# Nanobody variants against a bacterial DUF5615 domain-containing protein

The surface this nanobody covers on its target, a bacterial DUF5615 domain-containing protein, combines an acidic helix with a C-terminal strand bearing both nonpolar and charged side chains. Every binding outcome here is a prediction drawn from a modelled interface, so neither structures nor outcomes are measured.

Target sequence: MIILLGENFPLRAYTKLRQEGFSLEHILLGQRGIPDTQIMTRLKREELLFLTQDEDFVEVAPDCKANIIWSQVSQSMPIDKRVEIWVNAVKEFVSKKWKEKFFEFYDDGKLHPIEVTKT

Starting nanobody: QVQLQESGGGLVQAGGSLRLSCAASGSLSNANRVGWYRQAPGKQRELVAAINFGGKIEYANSVKGRFTISRDNAANTVYLQMNSLKPEDTAVYYCNVRKLFRPTIQLKYWGQGTQVTVSS

Computed backbone of the complex, before any changes:
Amino acid sequence: MIILLGENFPLRAYTKLRQEGFSLEHILLGQRGIPDTQIMTRLKREELLFLTQDEDFVEVAPDCKANIIWSQVSQSMPIDKRVEIWVNAVKEFVSKKWKEKFFEFYDDGKLHPIEVTKT
Amino acid sequence: QVQLQESGGGLVQAGGSLRLSCAASGSLSNANRVGWYRQAPGKQRELVAAINFGGKIEYANSVKGRFTISRDNAANTVYLQMNSLKPEDTAVYYCNVRKLFRPTIQLKYWGQGTQVTVSS
């Protein structure tokens, strides 16, 4: 499974996840200035894991083939701790088979499934 | 942040009573709907009872008059009082909270479930 990191993750998160043996893409390491609409189109068509901090991707979740984990880790944490939490969240996701496709997590890195529906 | 934890399930004889509790880690005051669903083996998850926006309460026909939903906003807890239990009430009971995220999008939060088993 390919893991796609959103634009707002430091390269250290990418480096750590790659060291763990994951197949990664980082949006900043690809085409610069990709509109969110192109990213959303990819999420609708591909079975991948998308790690994001951007709540705008919550809106497209009902239409996605991709799995989405939405980080709400505190911005006040030191970068090394935030990276550790993100790495642990990805590890938790890949460690088992989930029925759910959309999750949030906070400072403890524990994945909480959320059902996202259109009104 | 909303994390839900159900409690109060168990084994009970027909005609008995149980009270389920659902504790939320965050405020429920802005929820559009709080409620209880259940799922018996091999069946779809179905609504049991809900408190909707504005305080309107709905019940499944199969539980009307036997079950009562309530909530305590100060404790961030939703309750389901289940009286006159029948074997067909046997299921895993799930707490559910709906919040409006954007005008076009709802977030539905689910607890892990609590088993209720009603013996003859």

Numbering is sequential along each chain, not by an antibody scheme, and all substitutions are in the binder. In the starting model, CDR3 runs alongside the target strand: binder Thr104, Gln106 and Lys108 pair through their backbones with target Thr119, Thr117 and Glu115, respectively. Binder Phe101 and Arg102 meet the helix. This design is the first running best.

## 1. p.Leu100Thr/p.Phe101Glu/p.Lys108Phe

For these CDR3 substitutions, the model expects binding to fall sharply, and they are dropped. Beforehand, binder Leu100 only grazes target Thr119, Phe101 rests against target Glu55, Val58 and Trp70, and Lys108 forms a salt bridge with target Glu115. The variant cannot be placed reliably. A glutamate beside the acidic helix may be repelled, and phenylalanine cannot keep the salt bridge, but the effects are not separable.

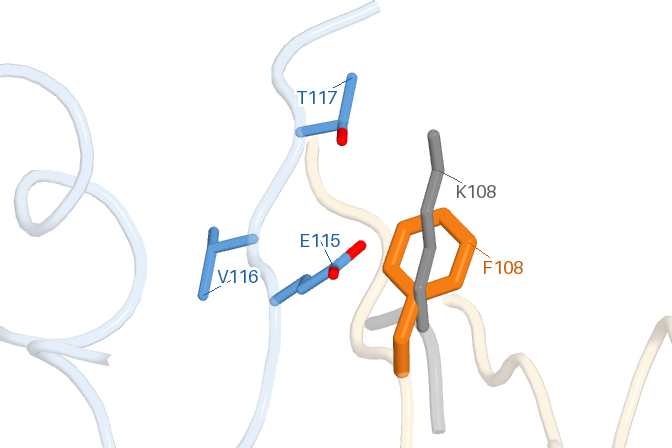
Close-up of p.Lys108Phe, with the old side chain gray, the new one orange, and target Glu115, Val116 and Thr117 blue. The close-ups each come from a single predicted structure, whose polar contacts are dashed; a bond that most other predictions lack is treated as absent in the text.

## 2. p.Arg98Glu/p.Gln106Ile

Next to the running best, this CDR3 variant is predicted to bind better, and both substitutions carry forward. Binder position 98 has no persistent target contact in either form. Ile106, like the glutamine, pairs with the backbone of target Thr117 and lies against Thr119. Binder Arg102 stops packing against target Asp56, and Lys108 loses its salt bridge. These contacts do not explain the gain, though a β-branched isoleucine may favor the strand conformation.

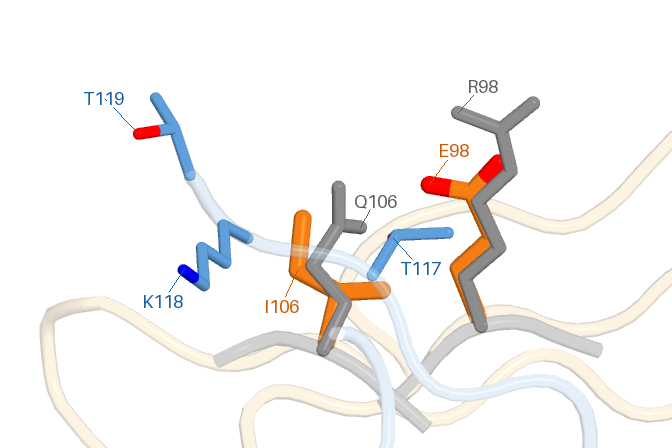
Substitutions p.Gln106Ile/p.Arg98Glu, with target Thr117, Lys118 and Thr119.

## 3. p.Ile105Phe

As far as predicted binding goes, p.Ile105Phe in CDR3 is detrimental, so isoleucine stays. Both side chains touch target Glu59 and Lys118. With the ring present, however, binder Thr104 loses its hydrogen bond to target Glu59, and binder Tyr109 shifts from target Ile114 to Glu104. Extra bulk between helix and strand may push the loop out of position.

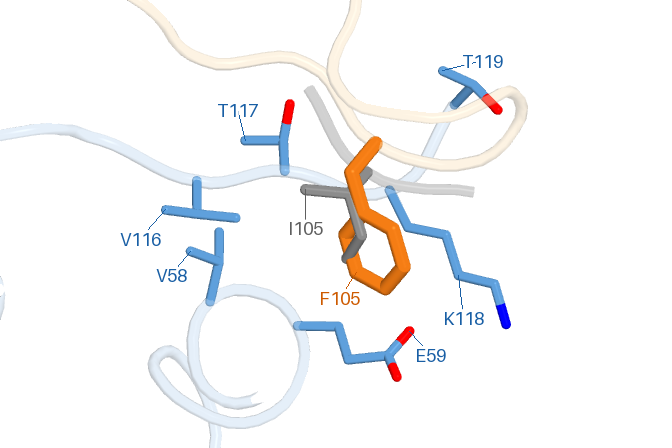
Substitution p.Ile105Phe among target residues including Glu59, Val116 and Lys118.

## 4. p.Ile105Val

In the presence of p.Ile105Val, modelled binding appears enhanced, making this the running best. Valine keeps the contact with target Glu59 and exchanges Lys118 for Val116 and Thr117. It is β-branched like isoleucine but one carbon smaller. Together with the phenylalanine result, this suggests a tight space where a compact side chain lets CDR3 settle against the strand.

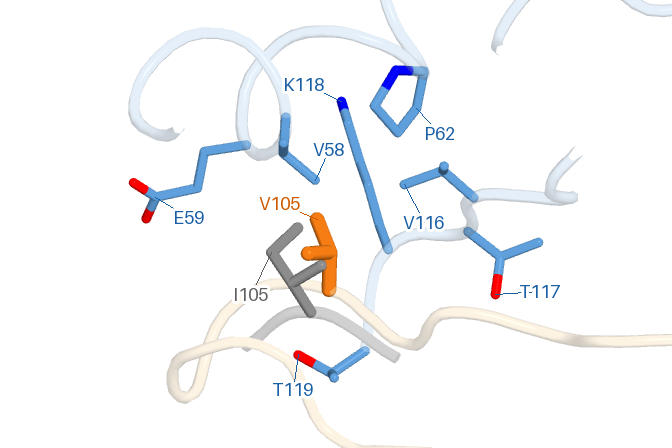
Substitution p.Ile105Val among target residues including Glu59, Val116, Thr117 and Lys118.

## 5. p.Val34Ser

With p.Val34Ser, the binder may well bind just as before, according to the model, and the change is not kept. Neither valine nor serine at this CDR1 position makes lasting contact with the target. The move to a small polar side chain seems tolerated, although this says little about its effect on folding stability.

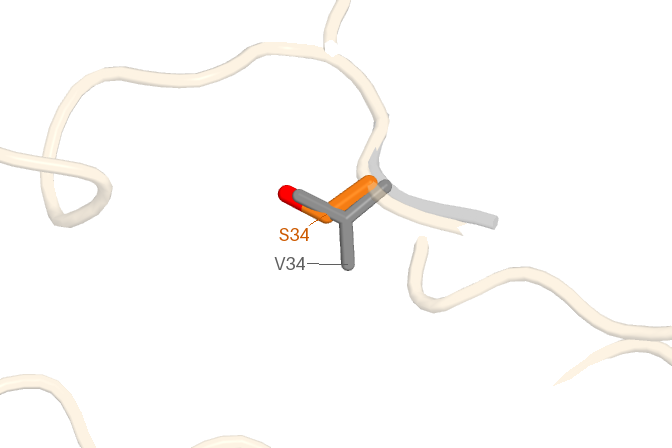
Substitution p.Val34Ser, with no target residue near enough to draw.

## 6. p.Lys108Thr

Flagging p.Lys108Thr: predicted binding is probably indistinguishable from the running best, which keeps its lysine. Threonine preserves the backbone hydrogen bond with target Glu115 but gives up packing against Glu115 and Thr117. The backbone pairing therefore seems to matter more at this CDR3 position than the long, charged side chain.

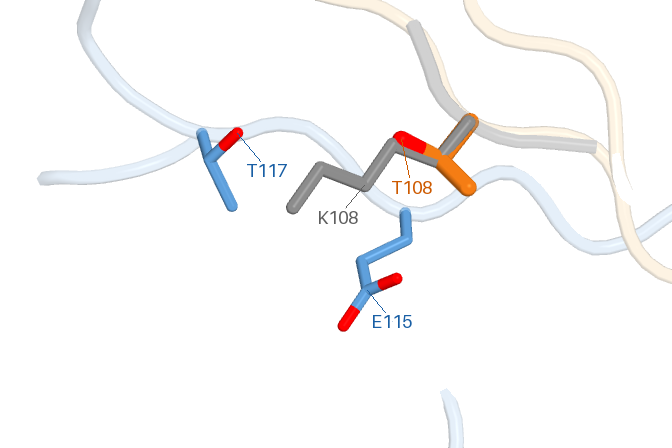
Substitution p.Lys108Thr beside target Glu115 and Thr117.

## 7. p.Phe101Leu/p.Lys108Ser

For this pair, the model expects binding to fall, and neither is kept. Binder Leu101 touches target Glu55 and Val58 as phenylalanine does, while Ser108 retains only the backbone bond to target Glu115. Binder Tyr109 gains packing and a hydrogen bond with target Glu104. Against that, binder Pro103 and Thr104 lose hydrogen bonds to target Thr119 and Glu59, respectively, and Val105 leaves target Val116. Either the smaller leucine or serine's weaker strand preference could loosen the loop.

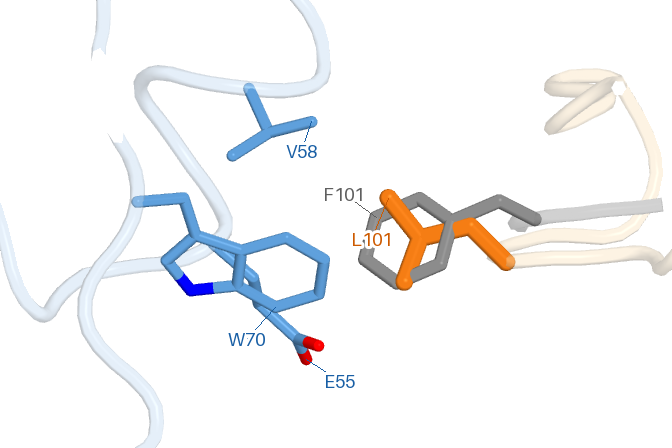
Substitution p.Phe101Leu with target Glu55, Val58 and Trp70.

## 8. p.Arg102Tyr/p.Thr104Ser/p.Tyr109Phe

Next to the running best, this CDR3 variant is predicted to bind far worse and is set aside. In the running best, binder Arg102 forms salt bridges with target Glu55, Asp56 and Glu59, Thr104 hydrogen-bonds to target Glu59 and Thr119, and Tyr109 leans on target Ile114. The variant yields no dependable complex. Removing the positive charge facing the acidic helix is a plausible cause, but it is not tested alone.

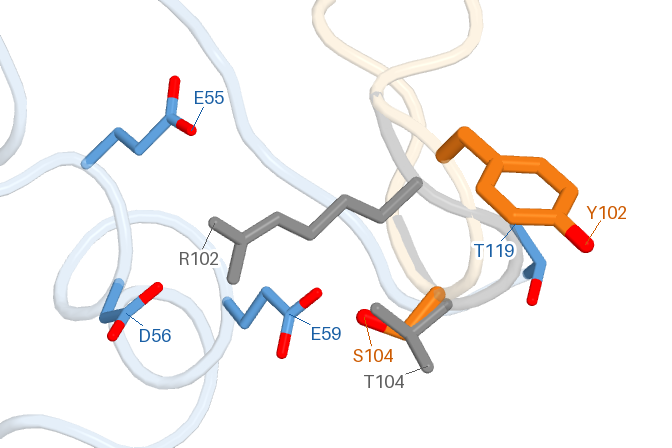
Substitutions p.Thr104Ser/p.Arg102Tyr with target Glu55, Asp56, Glu59 and Thr119.

## 9. p.Thr104Arg

In terms of computed binding, p.Thr104Arg is detrimental, and threonine stays. Threonine packs against and hydrogen-bonds to target Glu59, whereas arginine keeps only the backbone pairing with target Thr119. Binder Pro103 also loses its bond to Thr119, and Val105 comes away from target Val116 and Thr117. A positive charge near an acid looks attractive, but this spot seems to suit a short hydroxyl-bearing side chain that meets Glu59 at close range.

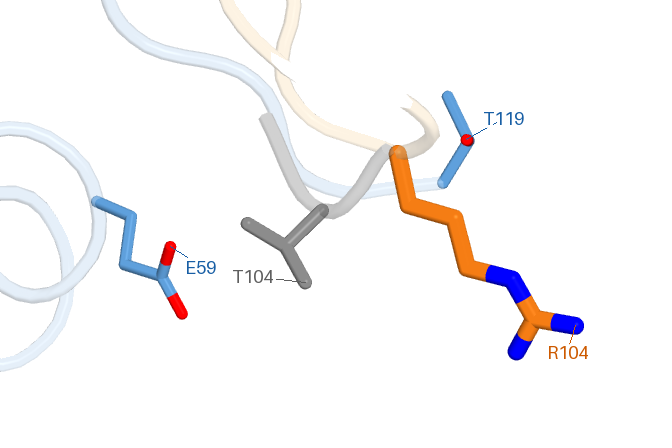
Substitution p.Thr104Arg beside target Glu59 and Thr119.

## 10. p.Lys99Phe/p.Pro103Gly/p.Lys108Thr

With these CDR3 substitutions present, predicted binding appears enhanced, and all three join the running best. Binder position 99 has no stable target contact before or after. Gly103 only brushes target Thr119, where proline makes a backbone hydrogen bond. Thr108 keeps the pairing and packing with target Glu115 but not the contact with Thr117.

The gains lie elsewhere: binder Phe101 reaches target Glu59, and Tyr109 packs against and hydrogen-bonds to target Glu104. Glycine's flexibility might let the loop reseat. Since p.Lys108Thr alone is neutral, the benefit probably requires at least one of the other substitutions.

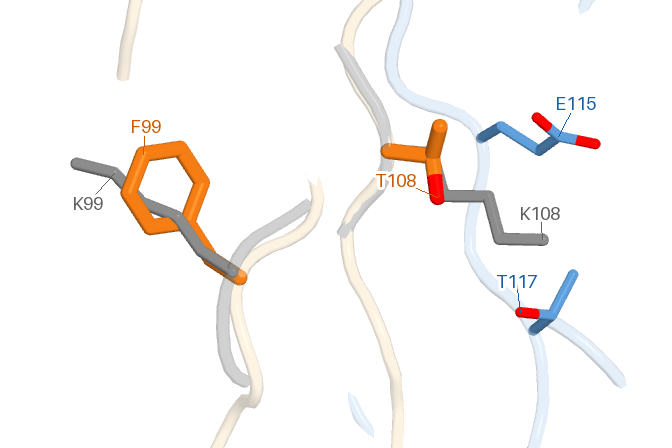
Substitutions p.Lys108Thr/p.Lys99Phe with target Glu115 and Thr117.

## 11. p.Ile57Thr

With p.Ile57Thr, the prediction is that the binder may well bind far less avidly, so isoleucine is retained. This CDR2 residue has no consistent target contact in the running best, yet the variant has no trustworthy placement. The contacts offer no explanation, and an indirect effect on the nanobody's own structure is only a possibility.

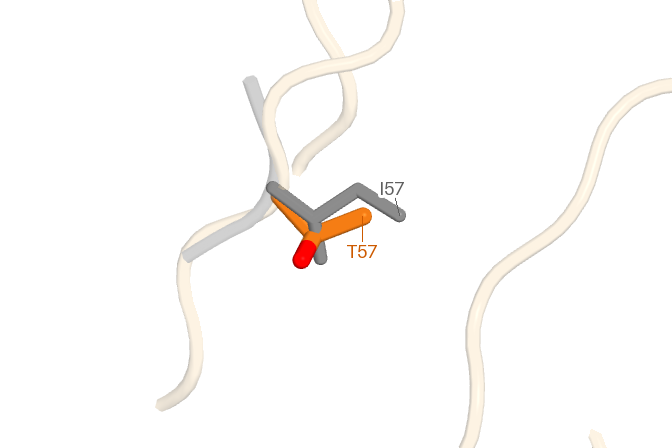
Substitution p.Ile57Thr, with the variant overlaid on the earlier design's pose and no target residue close enough to draw.

## 12. p.Leu107Tyr

Flagging p.Leu107Tyr: modelled binding is probably far looser than in the running best, which stands. Binder Leu107, in CDR3, nestles against target Ile114 and Val116, a nonpolar patch well matched to leucine. With tyrosine, the model finds no convincing bound arrangement. The longer ring and its polar hydroxyl probably fit poorly here.

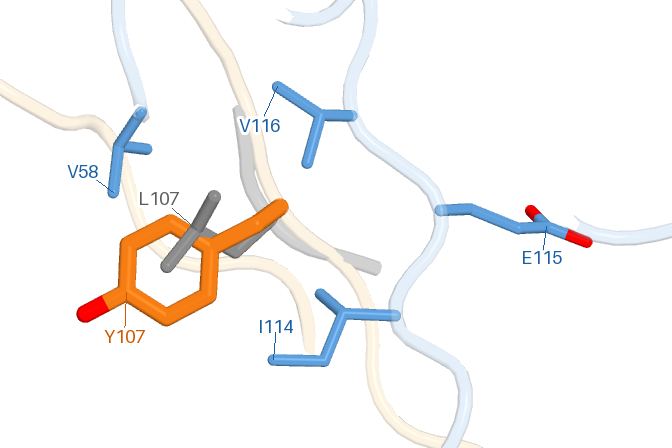
Substitution p.Leu107Tyr with target Val58, Ile114, Glu115 and Val116.

## 13. p.Phe101Ser/p.Arg102Val/p.Tyr109Met

For this combination, the model expects binding to fall steeply, and it is discarded. It removes binder Phe101's ring from target Glu55, Val58 and Glu59, Arg102's charge from the helix's acids, and Tyr109's phenol from target Glu104 and Ile114. The resulting complex is too uncertain to read. Several anchors probably go at once, so no single substitution can be blamed.

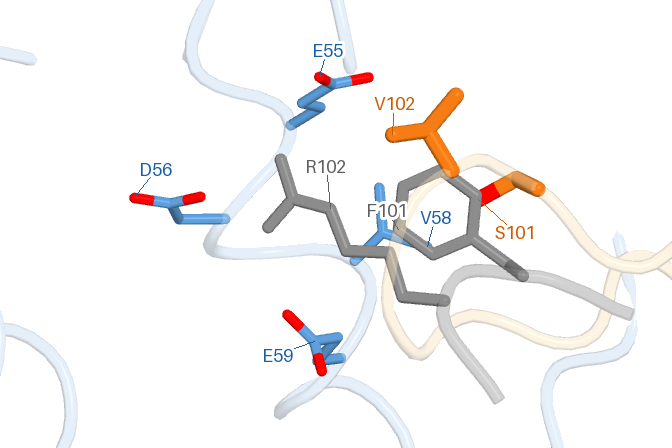
Substitutions p.Arg102Val/p.Phe101Ser, overlaid on the earlier design's pose, with target Glu55, Asp56, Val58 and Glu59.

## 14. p.Tyr109Lys

Compared with the running best, the p.Tyr109Lys variant is predicted to bind much worse, and tyrosine stays. Binder Tyr109 lies against target Ile114 and Glu104 and hydrogen-bonds to the latter. Lysine could in principle pair with that glutamate, but no reliable binding geometry emerges. A flexible charged chain seems a poor replacement for the ring's broad packing surface.

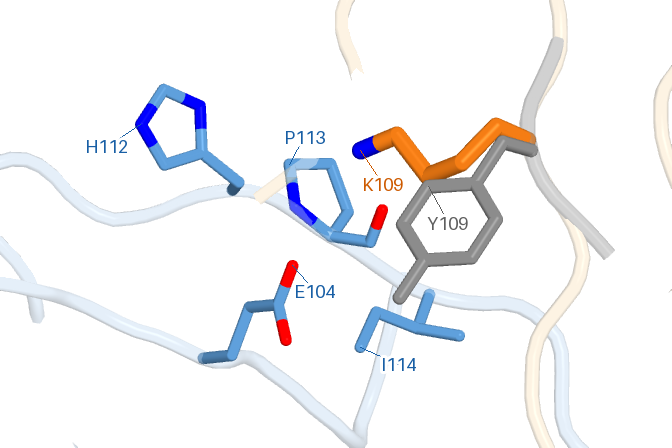
Substitution p.Tyr109Lys, overlaid on the earlier design's pose, with target Glu104, His112, Pro113 and Ile114.

## 15. p.Leu107Tyr/p.Tyr109Phe

As far as predicted binding goes, this pair is strongly detrimental and is not adopted. Both original residues touch target Ile114, and phenylalanine lacks the hydroxyl that tyrosine can offer target Glu104. Again the binder cannot be positioned with confidence. Because p.Leu107Tyr alone produces a large drop, the result shows only that p.Tyr109Phe does not rescue it.

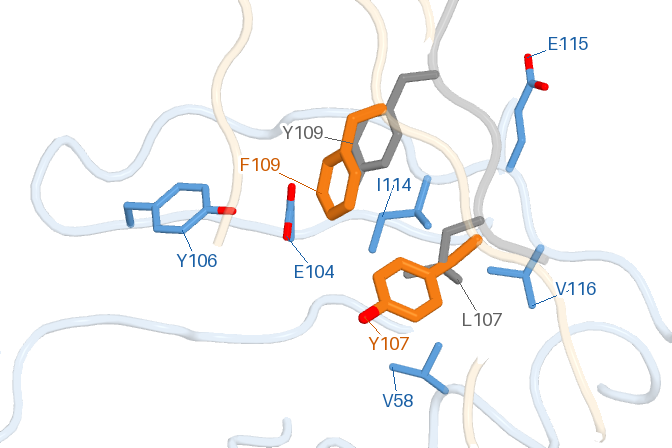
Substitutions p.Leu107Tyr/p.Tyr109Phe among target residues including Glu104, Ile114 and Val116.

## 16. p.Leu107Ile

In the presence of p.Leu107Ile, computed binding appears diminished, so leucine remains. Isoleucine keeps the contact with target Ile114 but misses Val116, and binder framework Gln3 stops packing against target His112. The isomers share size and nonpolar character, which suggests that shape matters: leucine branches farther from the backbone and spans the patch.

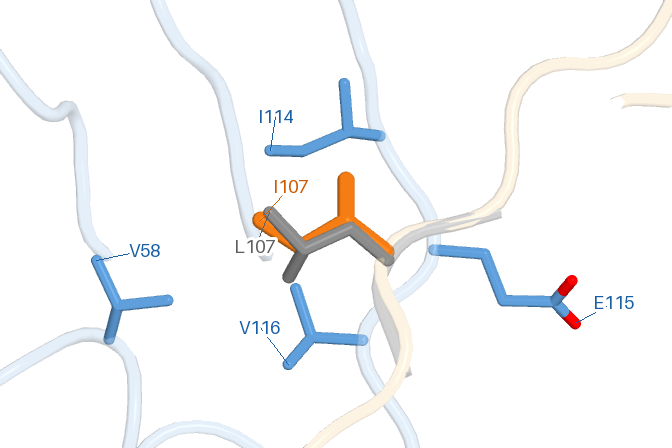
Substitution p.Leu107Ile with target Val58, Ile114, Glu115 and Val116.

## The best design overall

Variant 10 is the best design: QVQLQESGGGLVQAGGSLRLSCAASGSLSNANRVGWYRQAPGKQRELVAAINFGGKIEYANSVKGRFTISRDNAANTVYLQMNSLKPEDTAVYYCNVEFLFRGTVILTYWGQGTQVTVSS

It carries p.Arg98Glu/p.Lys99Phe/p.Pro103Gly/p.Ile105Val/p.Gln106Ile/p.Lys108Thr, all in CDR3. It is predicted to bind far better than the start, with moderate confidence in the modelled interface.

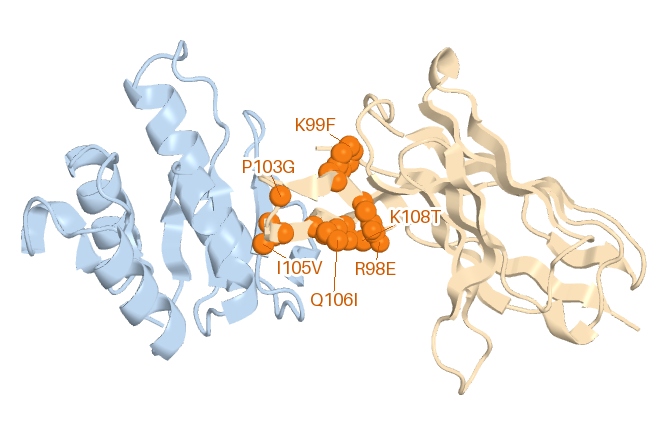
The final complex, with the target pale blue, the binder pale orange and side chains that differ from the start as orange spheres.

## What this target wants from a binder

The predictions favor an extended CDR3 whose positions 104, 106 and 108 pair with the backbone of target Thr119, Thr117 and Glu115. Threonine suits binder position 104, where it also bonds to target Glu59. Isoleucine is accommodated at 106, and lysine and threonine fare alike at 108.

For packing, they favor compact valine at binder position 105, leucine at 107 across target Ile114 and Val116, and tyrosine at 109 against target Glu104 and Ile114. At the acidic helix they favor keeping the ring of binder Phe101 and the positive charge of Arg102, although that evidence comes only from combined substitutions.

They argue against bulky replacements at binder positions 104, 105 and 107, isoleucine at 107, and lysine at 109. They also favor keeping binder Ile57, a reminder that a residue without lasting target contacts is not necessarily free to change.